Minibinder edits against cyanate hydratase

This site on cyanate hydratase poses a problem of mixed chemistry. Aliphatic and aromatic side chains lie among charges and exposed loop backbone, so a binder has to cover nonpolar surface while finding partners for the polar groups it buries.

Target sequence: MRSDIGRLSKYLIERKKNLGLTWEDVSRKLGKSPVYCAMLFYGYAQADDEEVKAVAELLNLEEKELAELKDAPYREPQQPVPPTDPFVYRLYEVVILYGPALKDVAHEMFGDGIMSAIDMSVELEKVEQEGAERMVLTFNGKWLKYRKF

Starting binder, a helical design of 90 residues: GEEERYRRILALLRRNARSEMFPFIMLDALLWAPEDDFPERLARFIRENPDVREGFLRALRFLRDESGDPAAYRFAMQFGRRYLPEVLAQ

Predicted starting complex, target first:
């Protein structure tokens, strides 16, 4: 069964916009990266008590209105697979073109295994190089080796 | 600490037991088990939660038939044979 993003997620995103807050503003309040903060509002992260308190203060809400943020997230796609949004499709394209090569290189470095999707962070930076702005996307995930019990 | 992490992993499995993404979430959890020494807790959780138990069996079939990665399948089956032989017999 697919869940929607839920009423809370839509409400939080709308309230952030109505208050004129950027993801950087949310990031400063929570002490977490802007990408993590967006994931939390989109319903893909699980908040702790301090994060719930920070969101409540930032948005002028009571903590009880945010209780659902502490639940484990549903990890369901919110859009078609493959995606049809050009920005999102570009990220998908990197996966399908680079994935096998990345796996081959990684398995030489770490041995057989996968990178954790639970102990992983994603960071996004804007840099300037050779007269152009560039997006730098960093995945930092724990390596999980296939090993015997 | 680690007790809170285990609770979060188990809650994630329960919440997503019927998701198309479950095979990958389960594989992630299985790979944490030997590193953090919680395989008995994970096995008991799988045994005691019917949706997660069915998800585990579905994940094994996916790893065998769809993923194309024999190492992942062998790893997951090793866990199943050691800790959940009665579940595999279903």
């Amino acid at each position: 069964m697919r869940s929607d993003i839920g009423r809370l997620s839509k409400y939080l995103i709308e309230r952030k916009k109505n208050l004129g807050l950027t993801w950087e503003d949310v990031s400063r309040k929570l002490g977490k990266s802007p990408v993590y903060c967006a994931m939390l509002f989109y319903g893909y992260a699980q908040a702790d008590d301090e994060e719930v308190k920070a969101v409540a203060e930032l948005l002028n809400l009571e903590e009880k209105e945010l209780a659902e943020l502490k639940d484990a997230p549903y990890r369901e796609p919110q859009q078609p697979v493959p995606p049809t949004d050009p920005f999102v499709y570009r990220l998908y394209e990197v996966v399908i073109l680079y994935g096998p090569a990345l796996k081959d290189v990684a398995h030489e470095m770490f041995g057989d295994g996968i990178m954790s999707a639970i102990d992983m962070s994603v960071e996004l930076e804007k840099v300037e190089q050779e007269g152009a702005e560039r997006m730098v996307l960093t995945f930092n995930g724990k390596w999980l080796k296939y090993r015997k019990f | 600490g680690e007790e809170e992490r285990y609770r979060r992993i188990l809650a994630l499995l329960r919440r997503n037991a019927r998701s198309e993404m479950f095979p990958f979430i389960m594989l992630d959890a299985l790979l944490w088990a030997p590193e953090d020494d919680f395989p008995e807790r994970l096995a008991r959780f799988i045994r005691e939660n019917p949706d997660v138990r069915e998800g585990f069996l579905r994940a094994l079939r996916f790893l065998r038939d769809e993923s194309g990665d024999p190492a992942a399948y062998r790893f997951a089956m090793q866990f199943g044979r050691r800790y959940l032989p009665e579940v595999l017999a279903q």

All structures and binding changes here are computed predictions, not observations. Each mutant is compared with the parent, the best design up to that point.

Once A11L+L31Q is introduced, the binder is predicted to bind far more weakly. The parent's L31 rests against target I114, L144 and Y146, while its A11 only grazes target A72. The mutant has no reliable pose. A polar amide may suit that nonpolar patch poorly, but the added bulk at 11 could also be responsible.

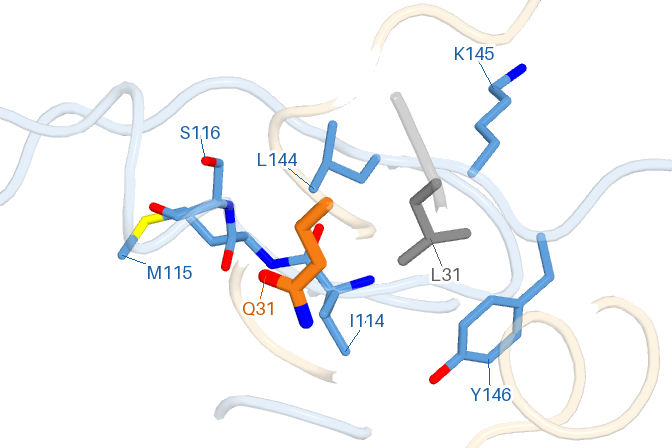
L31Q laid onto the parent's pose near target I114, L144 and Y146, with the old side chain gray, the new one orange and target residues blue. Throughout, dashed lines are the polar contacts of just the one model drawn; the description keeps to bonds found in a majority of the models.

I25E+E35M gives a predicted affinity that is severely compromised, and no dependable placement. It removes both the isoleucine that lies against target R75 and the glutamate that forms a salt bridge with target K142. Either loss could matter.

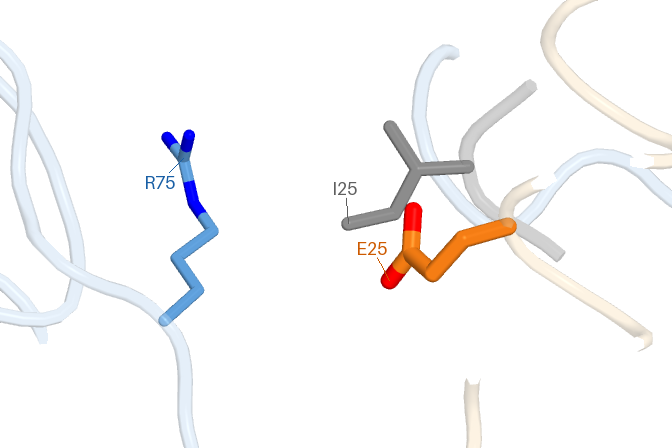
I25E beside target R75.

With N16Y+Q78E, the parent is expected to remain the better binder. The tyrosine keeps the asparagine's hydrogen bonds to the backbone of target P73 and R75, and reaches target E76. The glutamate gains a salt bridge with target K148 but loses the glutamine's bond to the target R147 backbone, plausibly because it has no hydrogen to donate. Binder R8 and L12 also lose contacts.

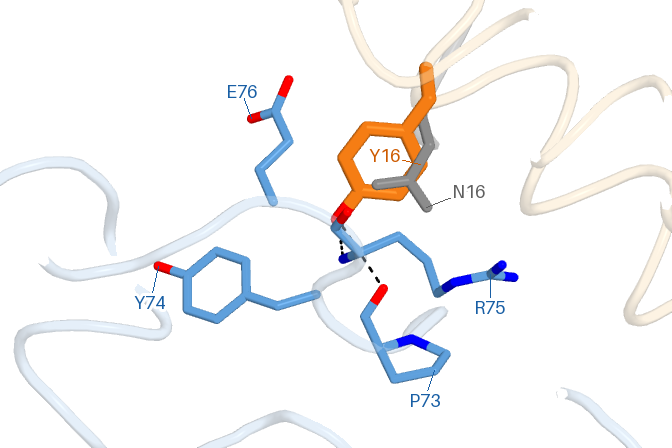
N16Y with target P73, Y74, R75 and E76.

For P39L+Y83M, the computed verdict on binding is essentially no change, and the parent stays. Both original residues touch target F149. The leucine still does, whereas the methionine finds no steady partner, suggesting that this tyrosine contact is dispensable, at least alongside L39.

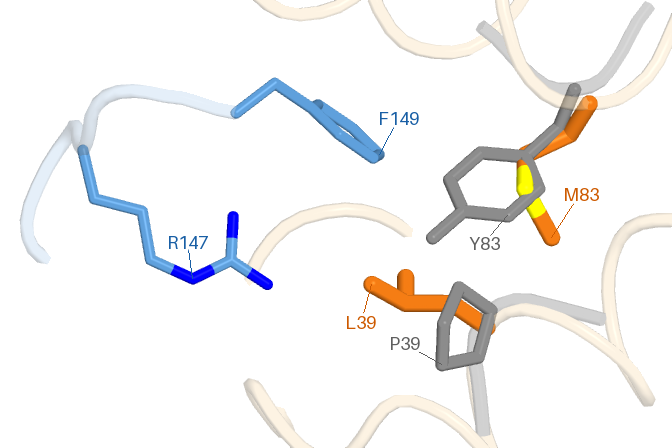
P39L+Y83M near target R147 and F149.

The predicted outcome of L31F+Y83M is a loss of affinity. The phenylalanine keeps target L144 and Y146 but trades I114 for K145, and binder M83 again lacks steady contact. Since Y83M was tolerated in the previous pairing, the ring at 31 is the likelier cause, perhaps fitting less well than leucine.

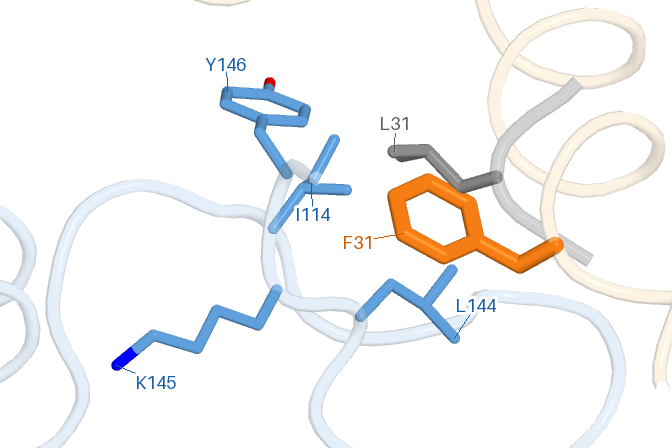
L31F among target I114, L144, K145 and Y146.

Once L12Y+L31Y is introduced, modelled binding becomes much weaker, with no trustworthy pose. The parent's L12 nestles against target P73, R75 and I118, and its L31 covers the patch around target L144. Tyrosine brings a broad ring and a hydroxyl to each, which either site may struggle to accommodate.

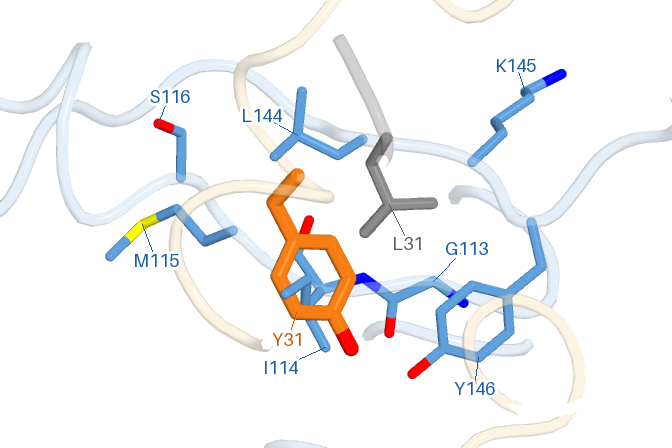
L31Y laid onto the parent's pose beside target I114, L144 and Y146.

A11K+N16I gives a predicted affinity that is greatly reduced, and the complex cannot be placed with confidence. Isoleucine cannot make the asparagine's side-chain hydrogen bonds to the backbone of target P73 and R75, and lysine puts a long, charged chain where alanine just brushed target A72. Their effects cannot be separated.

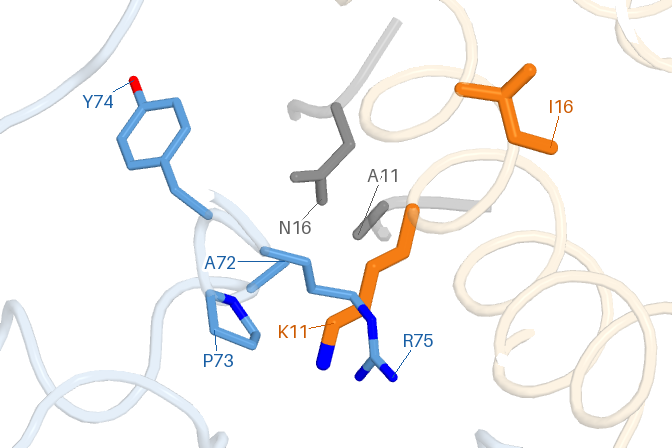
A11K+N16I laid onto the parent's pose along target A72, P73, Y74 and R75.

With R18F+D69W, the parent is predicted to be by far the better binder. Its R18 has no steady target contact, but its D69 pairs with target K103. The mutant yields no reliable pose, possibly because tryptophan cannot replace that salt bridge.

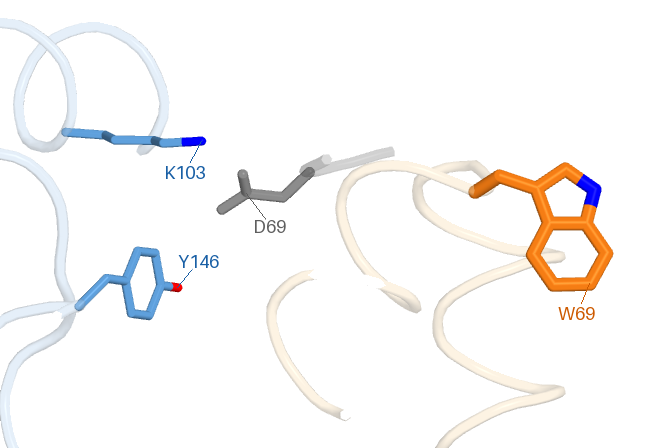
D69W laid onto the parent's pose near target K103 and Y146.

For D69A+F79E, the computed verdict on binding is severe impairment, again without a settled pose. Alanine removes the charge facing target K103, and glutamate replaces a ring that lies against target F149. Both mutants lacking binder D69 fare badly, which hints that its salt bridge matters, though each carries another edit.

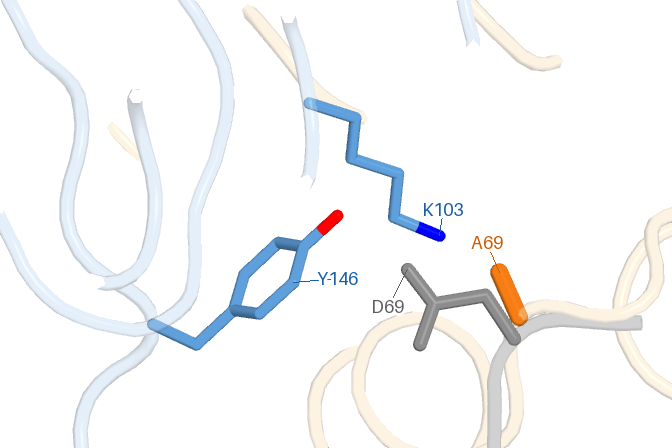
D69A near target K103 and Y146.

The predicted outcome of R8L+P34I is a gain of affinity, and this mutant becomes the parent. Leucine gives up the arginine's hydrogen bond to the target Q46 backbone and touches target A72 instead. Where proline scarcely reached target K148, isoleucine lies against target R147 and F149. It plausibly adds nonpolar coverage and suits the binder's second helix better than proline, though this pair alone cannot assign the credit.

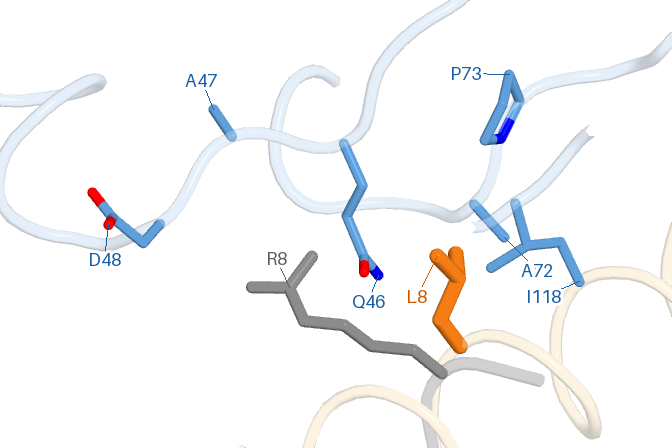
R8L with target Q46, A72 and P73.

Once I34V+E35Q is introduced, the binder is expected to bind more weakly. The shorter valine retains target F149 but loses R147. The parent's E35 forms salt bridges with target K142 and R147, whereas neutral glutamine only skims them. Both edits loosen the hold on target R147, a possible reason for the decline.

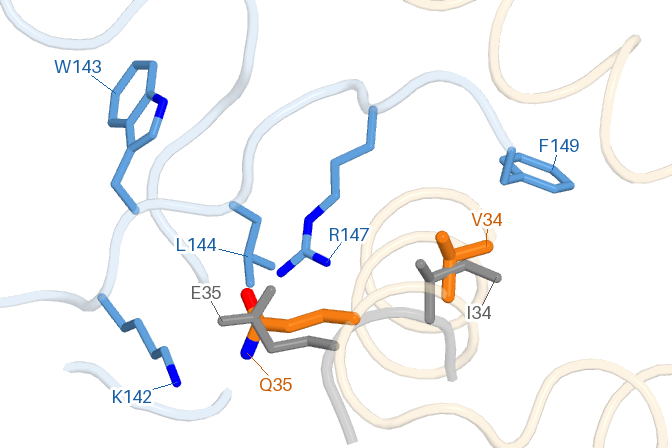
I34V+E35Q facing target K142, L144, R147 and F149.

R15K+L31V gives a predicted affinity that is roughly conserved, so the parent is kept. Lysine preserves the arginine's salt bridge with target D71 and its hydrogen bond to the target A72 backbone. Valine, like leucine in this parent, touches target L144 and Y146. Each replacement appears to supply the chemistry needed.

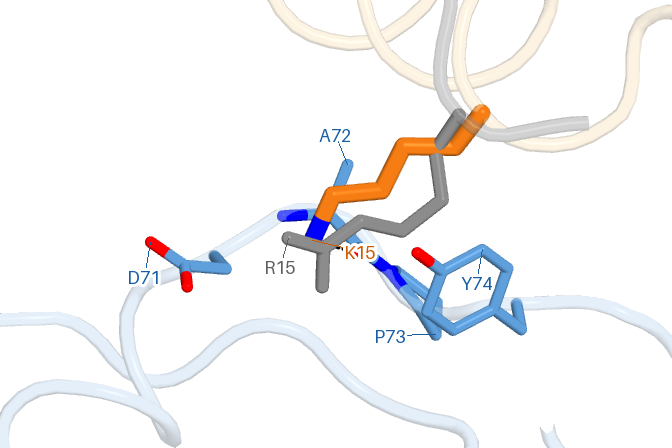
R15K beside target D71, A72 and Y74.

With D28L+Q78W, the parent is expected to bind far better than the mutant, which has no dependable pose. Binder D28 hydrogen-bonds to target S116 and the backbone of A117 and I118, while binder Q78 bonds to the backbone of target R147 and F149. Hydrophobic replacements probably leave some of these groups without partners.

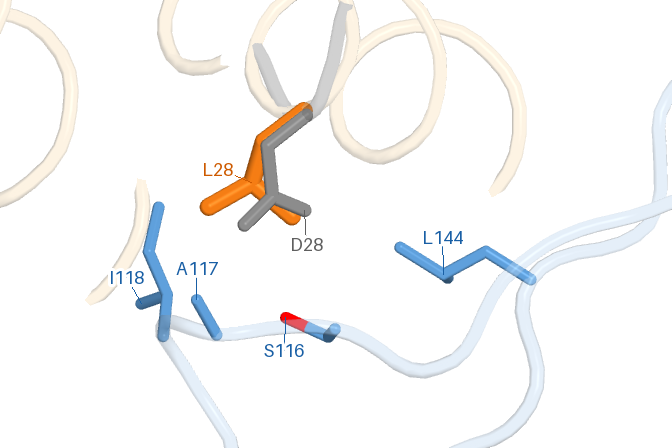
D28L laid onto the parent's pose against target S116, A117 and I118.

For L8R+E40D, the computed verdict on binding is improvement, and the mutant takes over as parent. The restored arginine leaves target A72 and regains its hydrogen bond to the target Q46 backbone. Neither acid at binder position 40 contacts the target steadily, so contacts cannot explain any part it plays. The result suggests that the earlier gain owed more to P34I than to R8L.

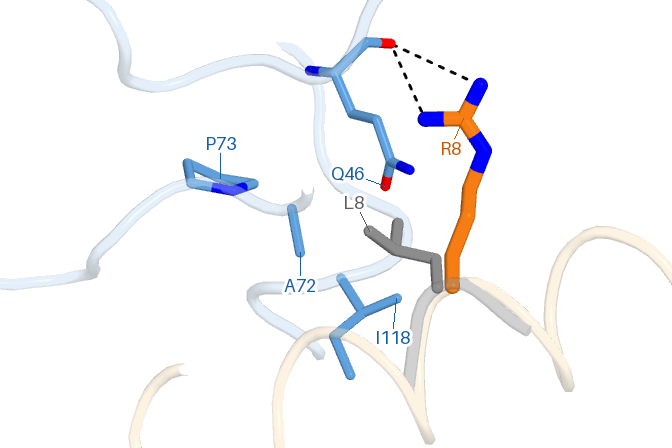
L8R near target Q46, A72 and P73.

The predicted outcome of L31I+E35A is a large loss of affinity. Isoleucine keeps target L144 and Y146 and adds I114. Alanine still touches target R147 but forfeits the glutamate's salt bridges with K142 and R147, and binder W32 loses its hydrogen bond to target S116. The missing charge is the likelier explanation, since every mutant lacking E35 ranks lower, although none changes it alone.

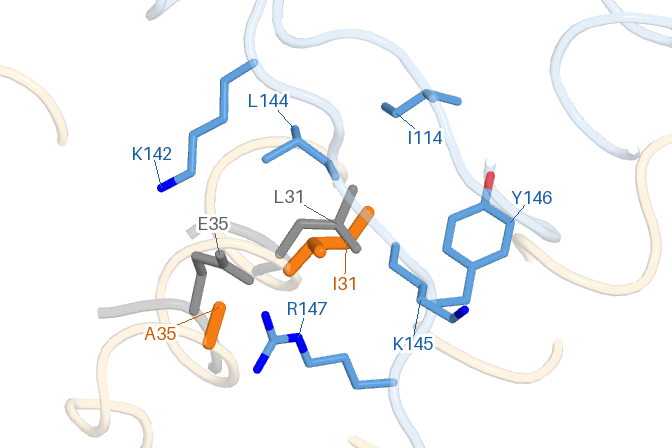
L31I+E35A with target I114, K142, L144, Y146 and R147.

Once E20R+D28E is introduced, the binder is predicted to bind more tightly, and both edits are kept. At binder position 20, a glutamate that hardly touched the like-charged target E76 becomes an arginine that forms a salt bridge and a backbone hydrogen bond with it. At 28, glutamate keeps the aspartate's hydrogen bonds and extends its packing to target A117 and L144. Either may account for the gain, which comes despite binder R15 losing its bonds to target D71 and A72.

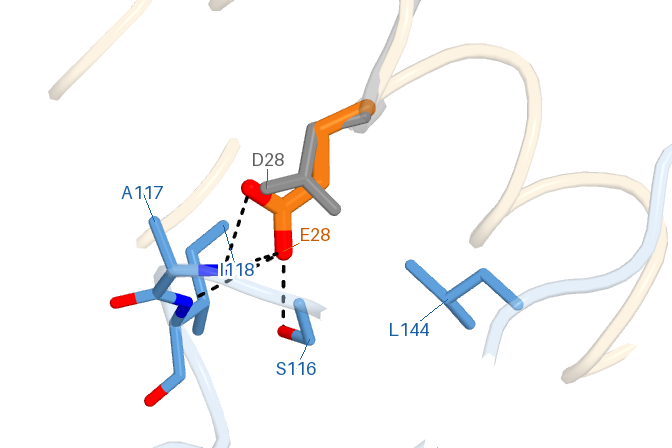
D28E against target S116, A117, I118 and L144.

This last mutant is the best design overall. It differs from the start by E20R+D28E+P34I+E40D, and is predicted to bind far better, with a confidently modelled interface.

Final sequence: GEEERYRRILALLRRNARSRMFPFIMLEALLWAIEDDFPDRLARFIRENPDVREGFLRALRFLRDESGDPAAYRFAMQFGRRYLPEVLAQ

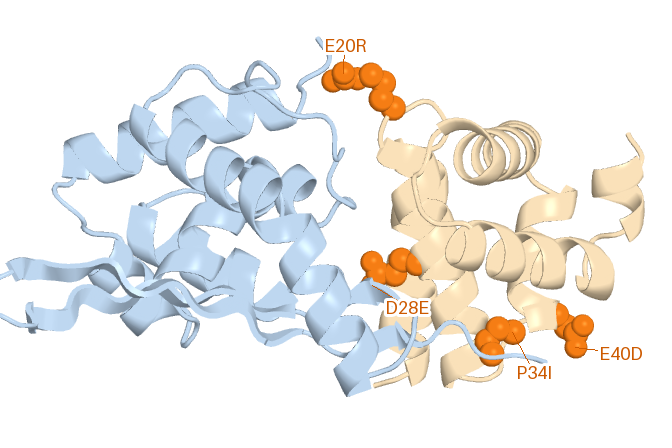
The final complex, with the target pale blue, the binder pale orange and side chains that differ from the start as orange spheres.

Because edits come in pairs, the preferences at single positions are inferences. The predictions favor an interface carried by the binder's second helix: an acid at 28, glutamate in the best design, for target S116 and the adjoining backbone; leucine or valine at 31 for target L144 and Y146; isoleucine at 34 for target R147 and F149; and glutamate at 35 for target K142 and R147.

Around that helix, they favor binder R20 opposite target E76, binder D69 opposite target K103, and hydrogen-bond donors for the target's backbone at binder R8, N16 and Q78. Nonpolar binder residues L12, I25 and F79 remain throughout the improving designs, while positions 15, 39 and 83 appear more forgiving. The predictions argue against rings or a polar amide at 31, against removing the acids at 28, 35 and 69, and against trading backbone hydrogen bonds for hydrophobic bulk.